Mutating a nanobody against a Gluconacetobacter histidine kinase

Target, the histidine kinase or a portion of it: MTDKTESNDAESSAGAHRTRRVLHDVRGLLSPAVLMADKLTTHPDPQVRDAAECILNAVEQAVGRLKDLVPQPEPG

Starting binder, a nanobody: DVQLVESGGGLVHPGGSLRLSCAASGRTSSIAGVGWFRQAPGKDREFVAAIRFSVELPYYADSVQGRFTISRDNDKNSVYLQMNSLKPEDTAVYYCAAVLNPARLLRGEKYDYWGRGTQVTVSS

Predicted starting complex, target first:
């Protein structure tokens, strides 16, 4: 019982670490695309601005879903 | 329903440093990014720096690049502006602002919530 409990706590902590690392890596991979899309949000052509907004919203949603996989740290 | 409160302003000699804080409260989960803006007397408000929350990507105006650093502490719902190598030209009221639409981070007049401002004065 105690070993299983400690193993579950250690595995949960290790799993959270791996998930945070993957999230960090994905955010790094997305950063150049976000940077380019941000520059396009001030483009004079409204069709270009709309495309950039679509890209940015998609990235925000995707990152949000990835963040939901990371256990929230306890407040305090 | 987001409230923003700036702090950390003051009087500093040229070459000095200040750190501004922007504390957010209310429905902060909807914020896509925070920007810092400044307005000197008789001038238009200008963009200083912004940080996108999703990928924590900072942006800077050319006039402050290399001297100012924007950062975020998600645990405290705070965004900071570290201002180094301050010049008299940096004298202004500094405002933080929050944007809800991720596409509007670099569209300074489209920010949704604004703080009341904090005075920064760089003088001998």
């Amino acid at each position: 019982m105690t070993d299983k409990t400690e193993s579950n706590d250690a595995e949960s902590s290790a799993g959270a670490h791996r998930t945070r690392r993957v999230l960090h890596d994905v955010r790094g991979l997305l950063s150049p695309a976000v940077l380019m899309a941000d520059k396009l949000t001030t483009h004079p052509d409204p069709q270009v601005r709309d495309a950039a907004e679509c890209i940015l919203n998609a990235v925000e949603q995707a990152v949000g879903r990835l963040k939901d996989l990371v256990p929230q740290p306890e407040p305090g | 329903d987001v409230q923003l409160v700036e702090s950390g302003g003051g009087l500093v000699h040229p070459g000095g440093s200040l750190r501004l804080s922007c504390a957010a409260s209310g429905r902060t989960s909807s914020i896509a990014g925070v920007g810092w803006f400044r307005q000197a007397p008789g001038k238009d408000r200008e963009f200083v720096a912004a940080i996108r929350f999703s990928v924590e990507l900072p942006y800077y105006a050319d006039s402050v690049q290399g001297r100012f650093t924007i950062s975020r502490d998600n645990d405290k719902n705070s965004v900071y502006l570290q201002m180094n190598s301050l010049k008299p030209e940096d004298t202004a009221v500094y405002y933080c602002a929050a944007v809800l639409n991720p596409a509007r981070l670099l569209r300074g007049e489209k920010y949704d919530y604004w703080g009341r401002g904090t005075q920064v004065t760089v003088s001998s």

The site is a largely helical surface where the target's Val34, Leu35 and Val63 lie among charged residues, including Arg27, Asp38, Glu53 and Glu60. The binder reaches it through its CDR2 loop (here positions 52 to 59) and CDR3 loop (101 to 107), numbered sequentially rather than by an antibody scheme.

All structures and outcomes come from computation, not experiment. Each mutant is made from, and compared with, the baseline, the best binder so far.

1. Problem: What is the predicted verdict on phenylalanine 53 to isoleucine, tyrosine 59 to tryptophan and alanine 103 to proline: tighter, looser or the same? Solution: Much looser, with no reliable placement on the target. In the baseline, Tyr59 lies against the target's Leu35 and hydrogen-bonds to its Asp38. Tryptophan may fit poorly there, or proline may distort CDR3.

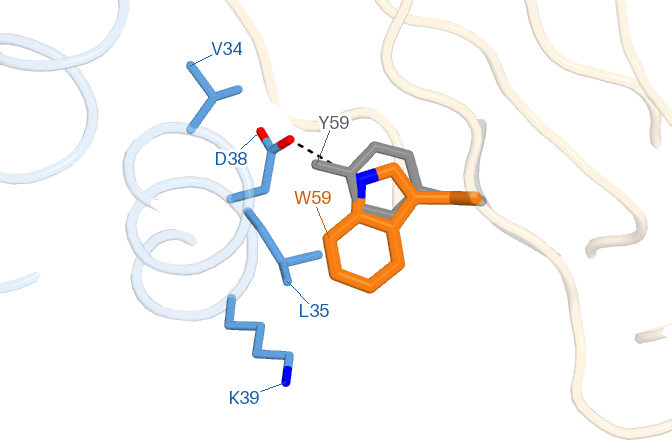
Tyrosine 59 to tryptophan near the target's Leu35 and Asp38, with the old side chain gray, the new one orange and target residues blue. In every panel, a dashed line is a polar contact in that particular model; the text goes by what most predictions agree on, which may be fewer bonds.

2. Problem: Is the computed effect of arginine 52 to tyrosine and phenylalanine 53 to tyrosine on affinity positive, negative or null? Solution: Negative, and the binding arrangement becomes uncertain. Arg52 forms salt bridges with the target's Asp38 and Glu60. Uncharged tyrosine cannot, which is the likeliest explanation.

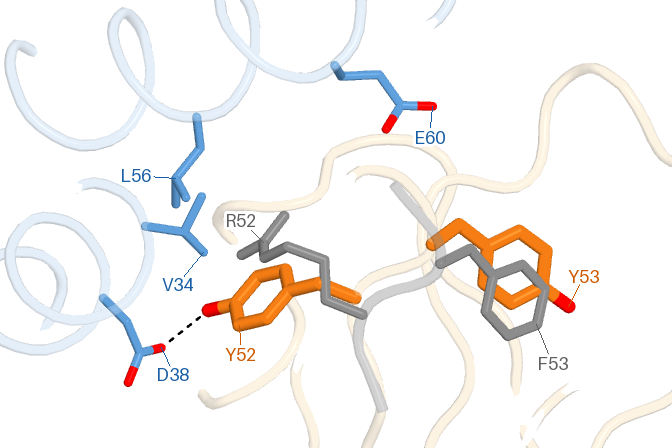
Arginine 52 and phenylalanine 53 to tyrosine, with the target's Asp38 and Glu60.

3. Problem: Do arginine 52 to tyrosine, leucine 57 to isoleucine and leucine 106 to aspartate give a predicted gain of affinity? Solution: No, a large loss, with no dependable model of the complex. Besides removing the salt bridges, this mutant puts an acid where Leu106 touches the target's Asp38, inviting repulsion.

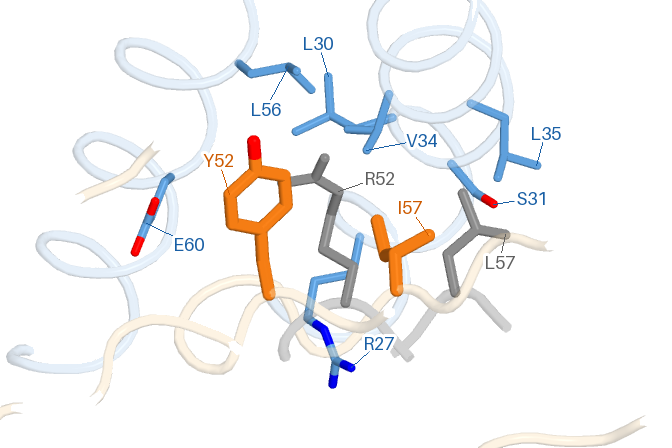
Leucine 57 to isoleucine and arginine 52 to tyrosine, with the target's Val34, Leu35 and Glu60.

4. Problem: What would you expect leucine 57 to glutamate and arginine 107 to asparagine to do to binding? Solution: Probably weaken it. Glu57 hydrogen-bonds to the target's Ser31 but gives up leucine's hydrophobic contact with its Val34, and Asn107 loses the hydrogen bond to the target's Thr41 backbone. A new salt bridge from binder Arg104 to target Glu53 apparently cannot compensate.

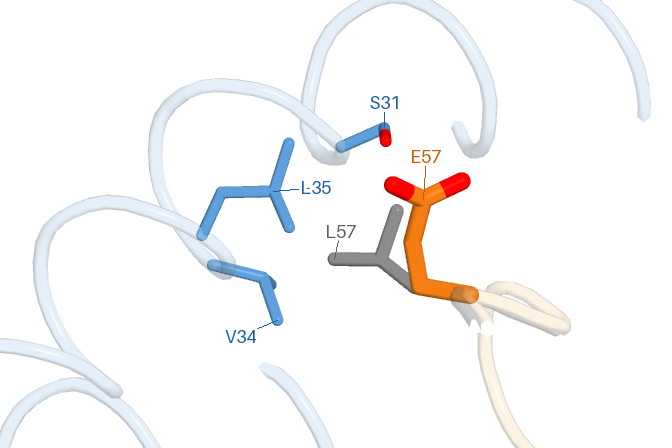
Leucine 57 to glutamate, with the target's Ser31, Val34 and Leu35.

5. Problem: Relative to the baseline, would phenylalanine 53 to isoleucine and serine 54 to threonine be expected to raise or lower binding? Solution: Neither; it likely stays about the same. Both positions keep their backbone hydrogen bonds to the target's Arg27, and threonine, another small hydroxyl residue, preserves serine's bond to the target's Glu60.

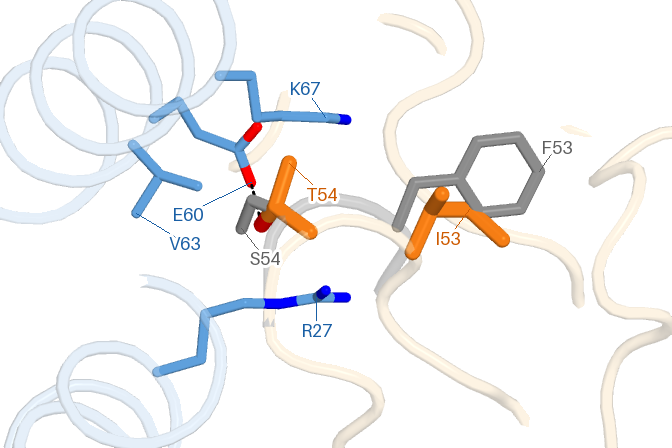
Serine 54 to threonine and phenylalanine 53 to isoleucine, with the target's Arg27 and Glu60.

6. Problem: Is the mutant with valine 55 to isoleucine, asparagine 101 to aspartate and arginine 104 to glutamine worth pursuing? Solution: Yes, it is predicted to bind better and becomes the baseline. Ile55 keeps valine's contacts with the target's Arg27 and Val34. Gln104, replacing a disengaged arginine, takes over the hydrogen bond to target Glu53 from position 101, where aspartate only grazes target Asn57. Binder Ser54 gains a backbone bond to target Lys67, while binder Phe53 and Glu56 lose their links to Arg27. No single mutation can be credited.

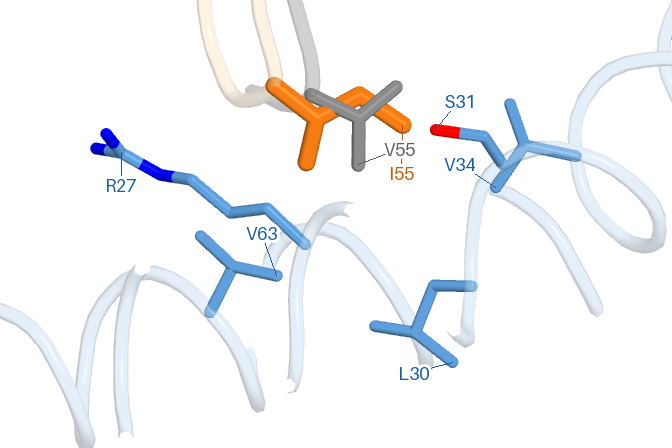
Valine 55 to isoleucine, with the target's Arg27, Val34 and Val63.

7. Problem: Do arginine 52 to leucine and isoleucine 55 to tryptophan make predicted binding tighter, looser or the same? Solution: Far looser, and no convincing complex emerges. Leucine cannot pair with the target's Asp38 and Glu60, and tryptophan may be too large for the space by its Arg27 and Val34.

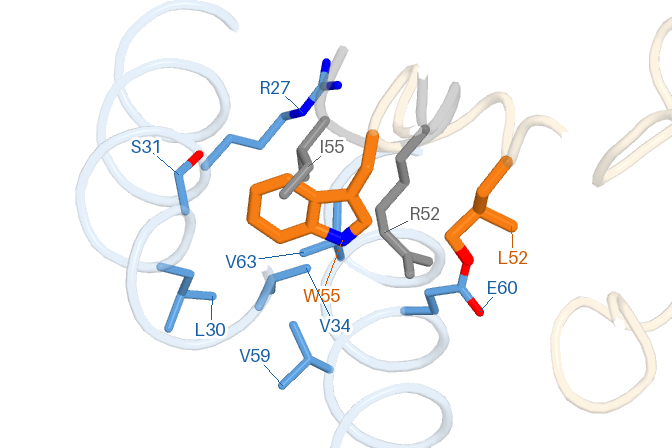
Isoleucine 55 to tryptophan and arginine 52 to leucine, with the target's Arg27, Val34 and Glu60.

8. Problem: Is the modelled effect of arginine 52 to lysine, proline 102 to tyrosine and alanine 103 to histidine positive, negative or null? Solution: Strongly negative, with the binder's placement unresolved. Lysine keeps the charge but may not span both target acids. Pro102 sits against the target's Glu60, and Ala103 against its Glu53 and Leu56, where larger rings may not fit.

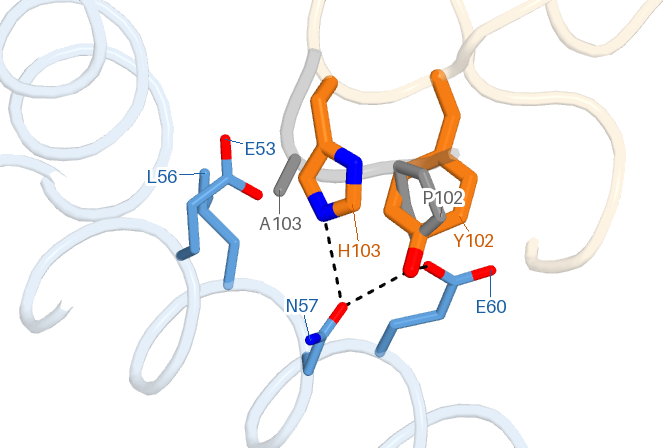
Alanine 103 to histidine and proline 102 to tyrosine, with the target's Glu53, Leu56 and Glu60.

9. Problem: Do isoleucine 55 to phenylalanine and tyrosine 59 to phenylalanine give a predicted gain of affinity? Solution: Yes, and both enter the baseline. Phe55 keeps touching the target's Arg27 and Val34 and now reaches its Leu30, Val59 and Val63. Phe59 loses the hydrogen bond to target Asp38 but still lies against it and Leu35, adding Lys39. Broader hydrophobic contact plausibly outweighs the loss of that bond and of binder Ser54's bond to target Lys67.

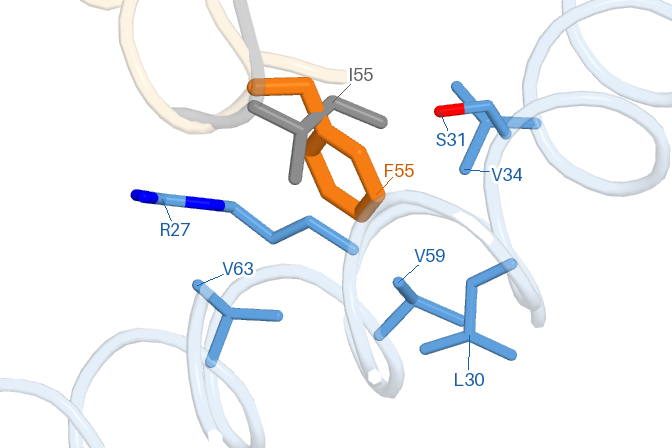
Isoleucine 55 to phenylalanine, with the target's Leu30, Val34, Val59 and Val63.

10. Problem: What would you expect from phenylalanine 55 to methionine, aspartate 101 to glutamate and proline 102 to isoleucine? Solution: Probably much weaker binding. Met55 no longer reaches the target's Val59 and Val63, Glu101 finds no lasting partner, and position 102 shifts from target Glu60 to Asn57. Losing proline may also loosen CDR3. Binder Glu56 regains its salt bridge to target Arg27, without rescuing the mutant.

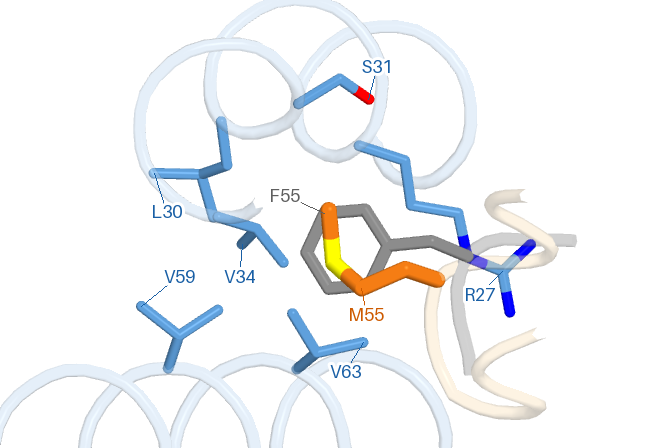
Phenylalanine 55 to methionine, with the target's Val34, Val59 and Val63.

11. Problem: Would serine 54 to glutamate and leucine 106 to threonine be expected to raise or lower binding? Solution: Lower it sharply, most likely; the complex cannot be modelled with confidence. Glutamate replaces a hydrogen-bond donor to the target's Glu60 with a like charge. Shorter threonine may also miss leucine's contacts with the target's Asp38 and Thr42.

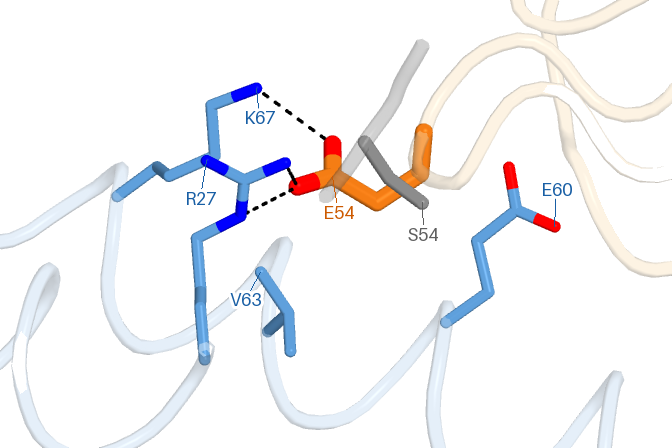
Serine 54 to glutamate, with the target's Arg27 and Glu60.

12. Problem: Is the mutant with serine 54 to threonine and phenylalanine 59 to leucine worth pursuing? Solution: Not for binding, which is predicted to be about unchanged. Thr54 keeps serine's hydrogen bonds and nestles against the target's Glu60 and Val63, while Leu59 retains only the contact with target Leu35. The gain and loss may cancel, or both may matter little.

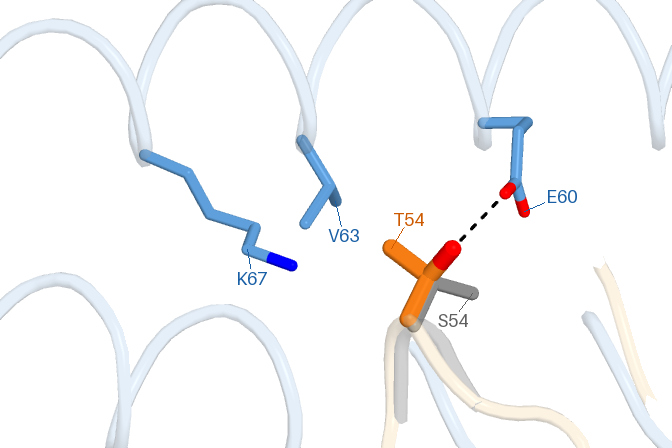
Serine 54 to threonine, with the target's Glu60, Val63 and Lys67.

13. Problem: What is the predicted verdict on phenylalanine 55 to leucine, proline 102 to threonine and alanine 103 to glycine? Solution: Much looser, with no trustworthy binding geometry. Leucine is smaller but still hydrophobic. The other mutations may matter more, making CDR3 more flexible and removing the methyl group that meets the target's Glu53 and Leu56.

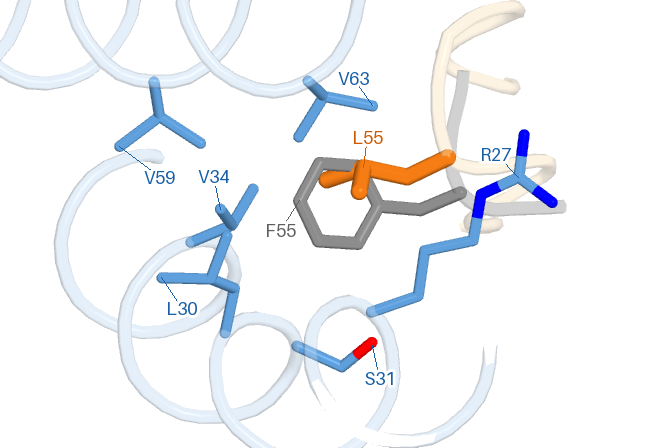
Phenylalanine 55 to leucine, with the target's Arg27, Val34 and Val63.

14. Problem: Is the computed effect of serine 54 to tyrosine and phenylalanine 55 to isoleucine positive, negative or null? Solution: Strongly negative, leaving the docking uncertain. Isoleucine served in an earlier baseline, so suspicion falls on tyrosine, probably too bulky for serine's place between the target's Arg27 and Glu60.

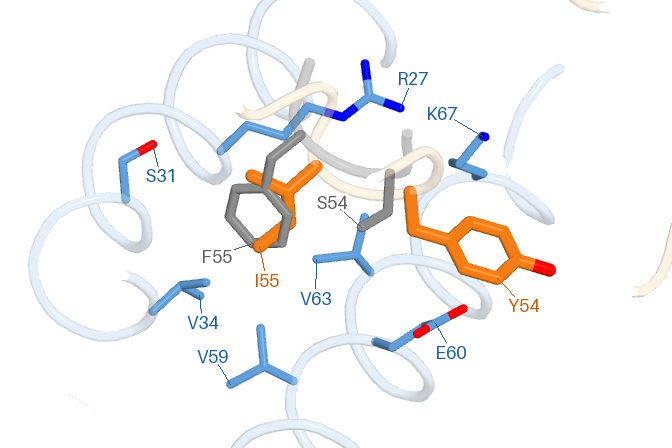
Phenylalanine 55 to isoleucine and serine 54 to tyrosine, with the target's Arg27, Val34 and Glu60.

15. Problem: Do serine 54 to aspartate and phenylalanine 59 to glutamine give a predicted gain of affinity? Solution: No, a large loss. Gln59 hydrogen-bonds to the target's Asp38 and Leu35 backbone, but Asp54 forfeits serine's bonds and sits near target Glu60, which loses its salt bridge to binder Arg52. Repulsion between the acids is the likely cause.

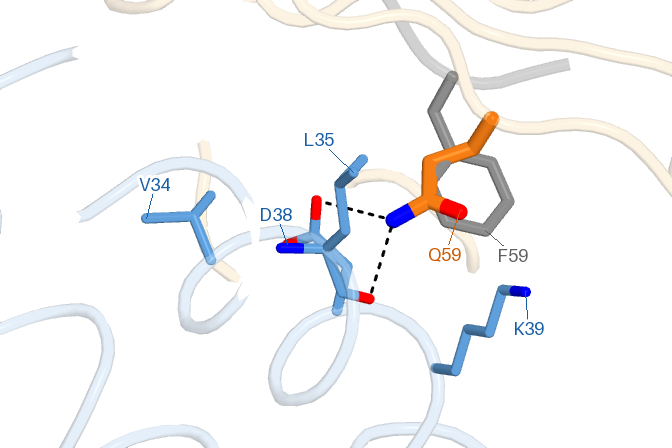
Phenylalanine 59 to glutamine, with the target's Leu35, Asp38 and Lys39.

16. Problem: What would you expect phenylalanine 55 to valine and glutamine 104 to arginine to do to binding? Solution: Probably weaken it greatly. Both restore starting residues. Valine falls short of the target's Leu30, Val59 and Val63, and arginine drops the hydrogen bond to target Glu53. Binder Ala103 also loses touch with target Leu56, suggesting that both loops sit less snugly.

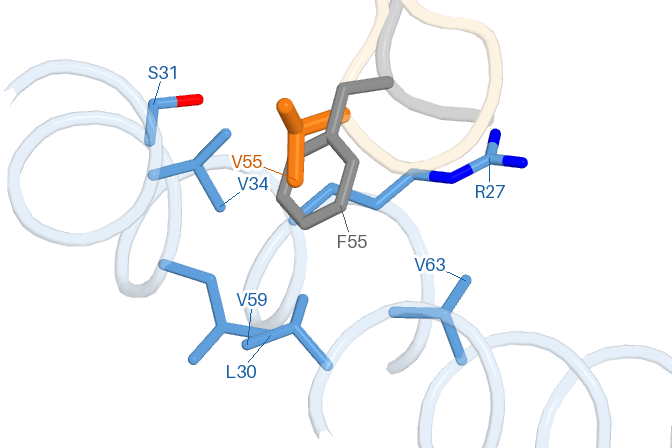
Phenylalanine 55 to valine, with the target's Leu30, Val34, Val59 and Val63.

17. Problem: Would phenylalanine 55 to leucine and phenylalanine 59 to asparagine be expected to raise or lower binding? Solution: Raise it, most likely, and this mutant becomes the baseline. Leu55 gives up the target's Leu30 and Val59 but holds its Arg27, Val34 and Val63. Asn59 stays against target Leu35 and restores a hydrogen bond to Asp38, while binder Ser54 regains its backbone bond to target Lys67. These bonds may outweigh the lost contacts. Leucine's success here also points to the CDR3 mutations as the trouble in mutant 13.

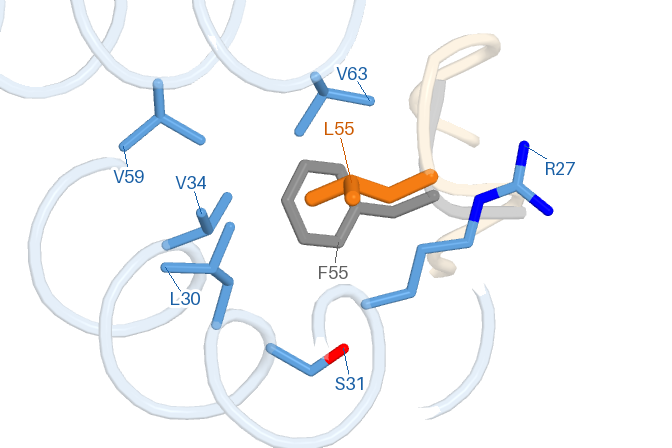
Phenylalanine 55 to leucine, with the target's Arg27, Leu30, Val34 and Val63.

18. Problem: Is the mutant with serine 54 to phenylalanine, leucine 57 to tyrosine and proline 58 to valine worth pursuing? Solution: No, predicted binding is far worse, with no credible fit. Phenylalanine lacks serine's hydroxyl for the target's Glu60, and tyrosine may crowd its Ser31, Val34 and Leu35. Pro58 only brushes target Leu35 but may help shape CDR2.

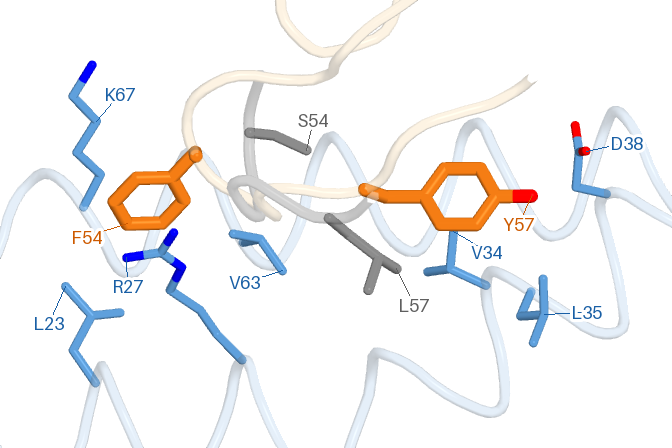
Serine 54 to phenylalanine and leucine 57 to tyrosine, with the target's Arg27, Val34, Leu35 and Val63.

19. Problem: Do leucine 57 to tyrosine and alanine 103 to methionine make predicted binding tighter, looser or the same? Solution: Far looser, without a reliable bound structure. Both enlarge side chains already touching the target, Leu57 at its Ser31, Val34 and Leu35, and Ala103 at its Glu53 and Leu56. Either could cause crowding.

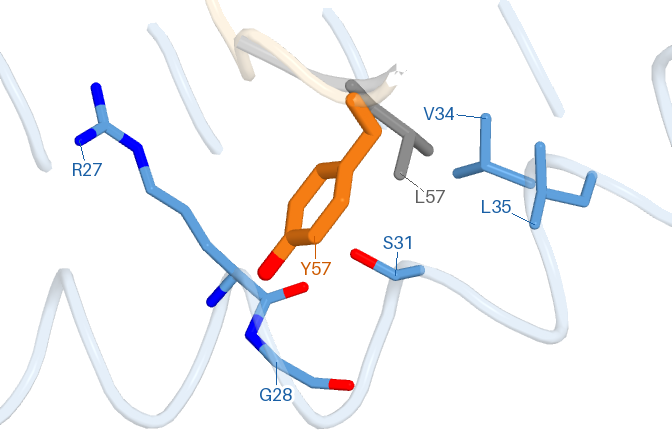
Leucine 57 to tyrosine, laid onto the baseline's pose, with the target's Ser31, Val34 and Leu35.

The best design is mutant 17, which differs from the start by Leu55, Asn59, Asp101 and Gln104. Its interface is modelled with confidence, and it is predicted to bind far better than the starting nanobody.

Final binder: DVQLVESGGGLVHPGGSLRLSCAASGRTSSIAGVGWFRQAPGKDREFVAAIRFSLELPNYADSVQGRFTISRDNDKNSVYLQMNSLKPEDTAVYYCAAVLDPAQLLRGEKYDYWGRGTQVTVSS

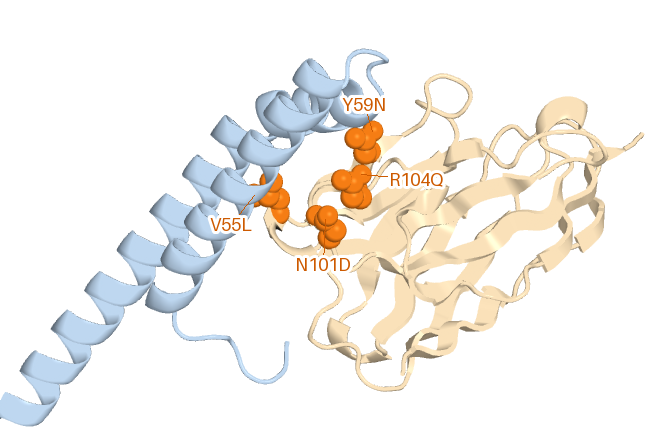
The whole final complex, target pale blue and binder pale orange, with side chains that differ from the start as orange spheres.

In CDR2, the predictions favor Arg52 bridging the target's Asp38 and Glu60, and serine or threonine at 54 hydrogen-bonding to that same Glu60. They favor leucine or phenylalanine at 55, reaching the target's Val34 and Val63, and leucine at 57 over its Val34 and Leu35. Position 59 is more tolerant, with the best design using asparagine to touch target Leu35 and bond to Asp38. In CDR3, they favor compact Pro102 and Ala103, Gln104 bonding to target Glu53, and Leu106 against target Asp38.

They disfavor replacing Arg52, putting acids or aromatic rings at 54, putting glutamate or tyrosine at 57, and altering 102 or 103. Since every mutant combines mutations, these preferences are inferences from patterns rather than isolated effects.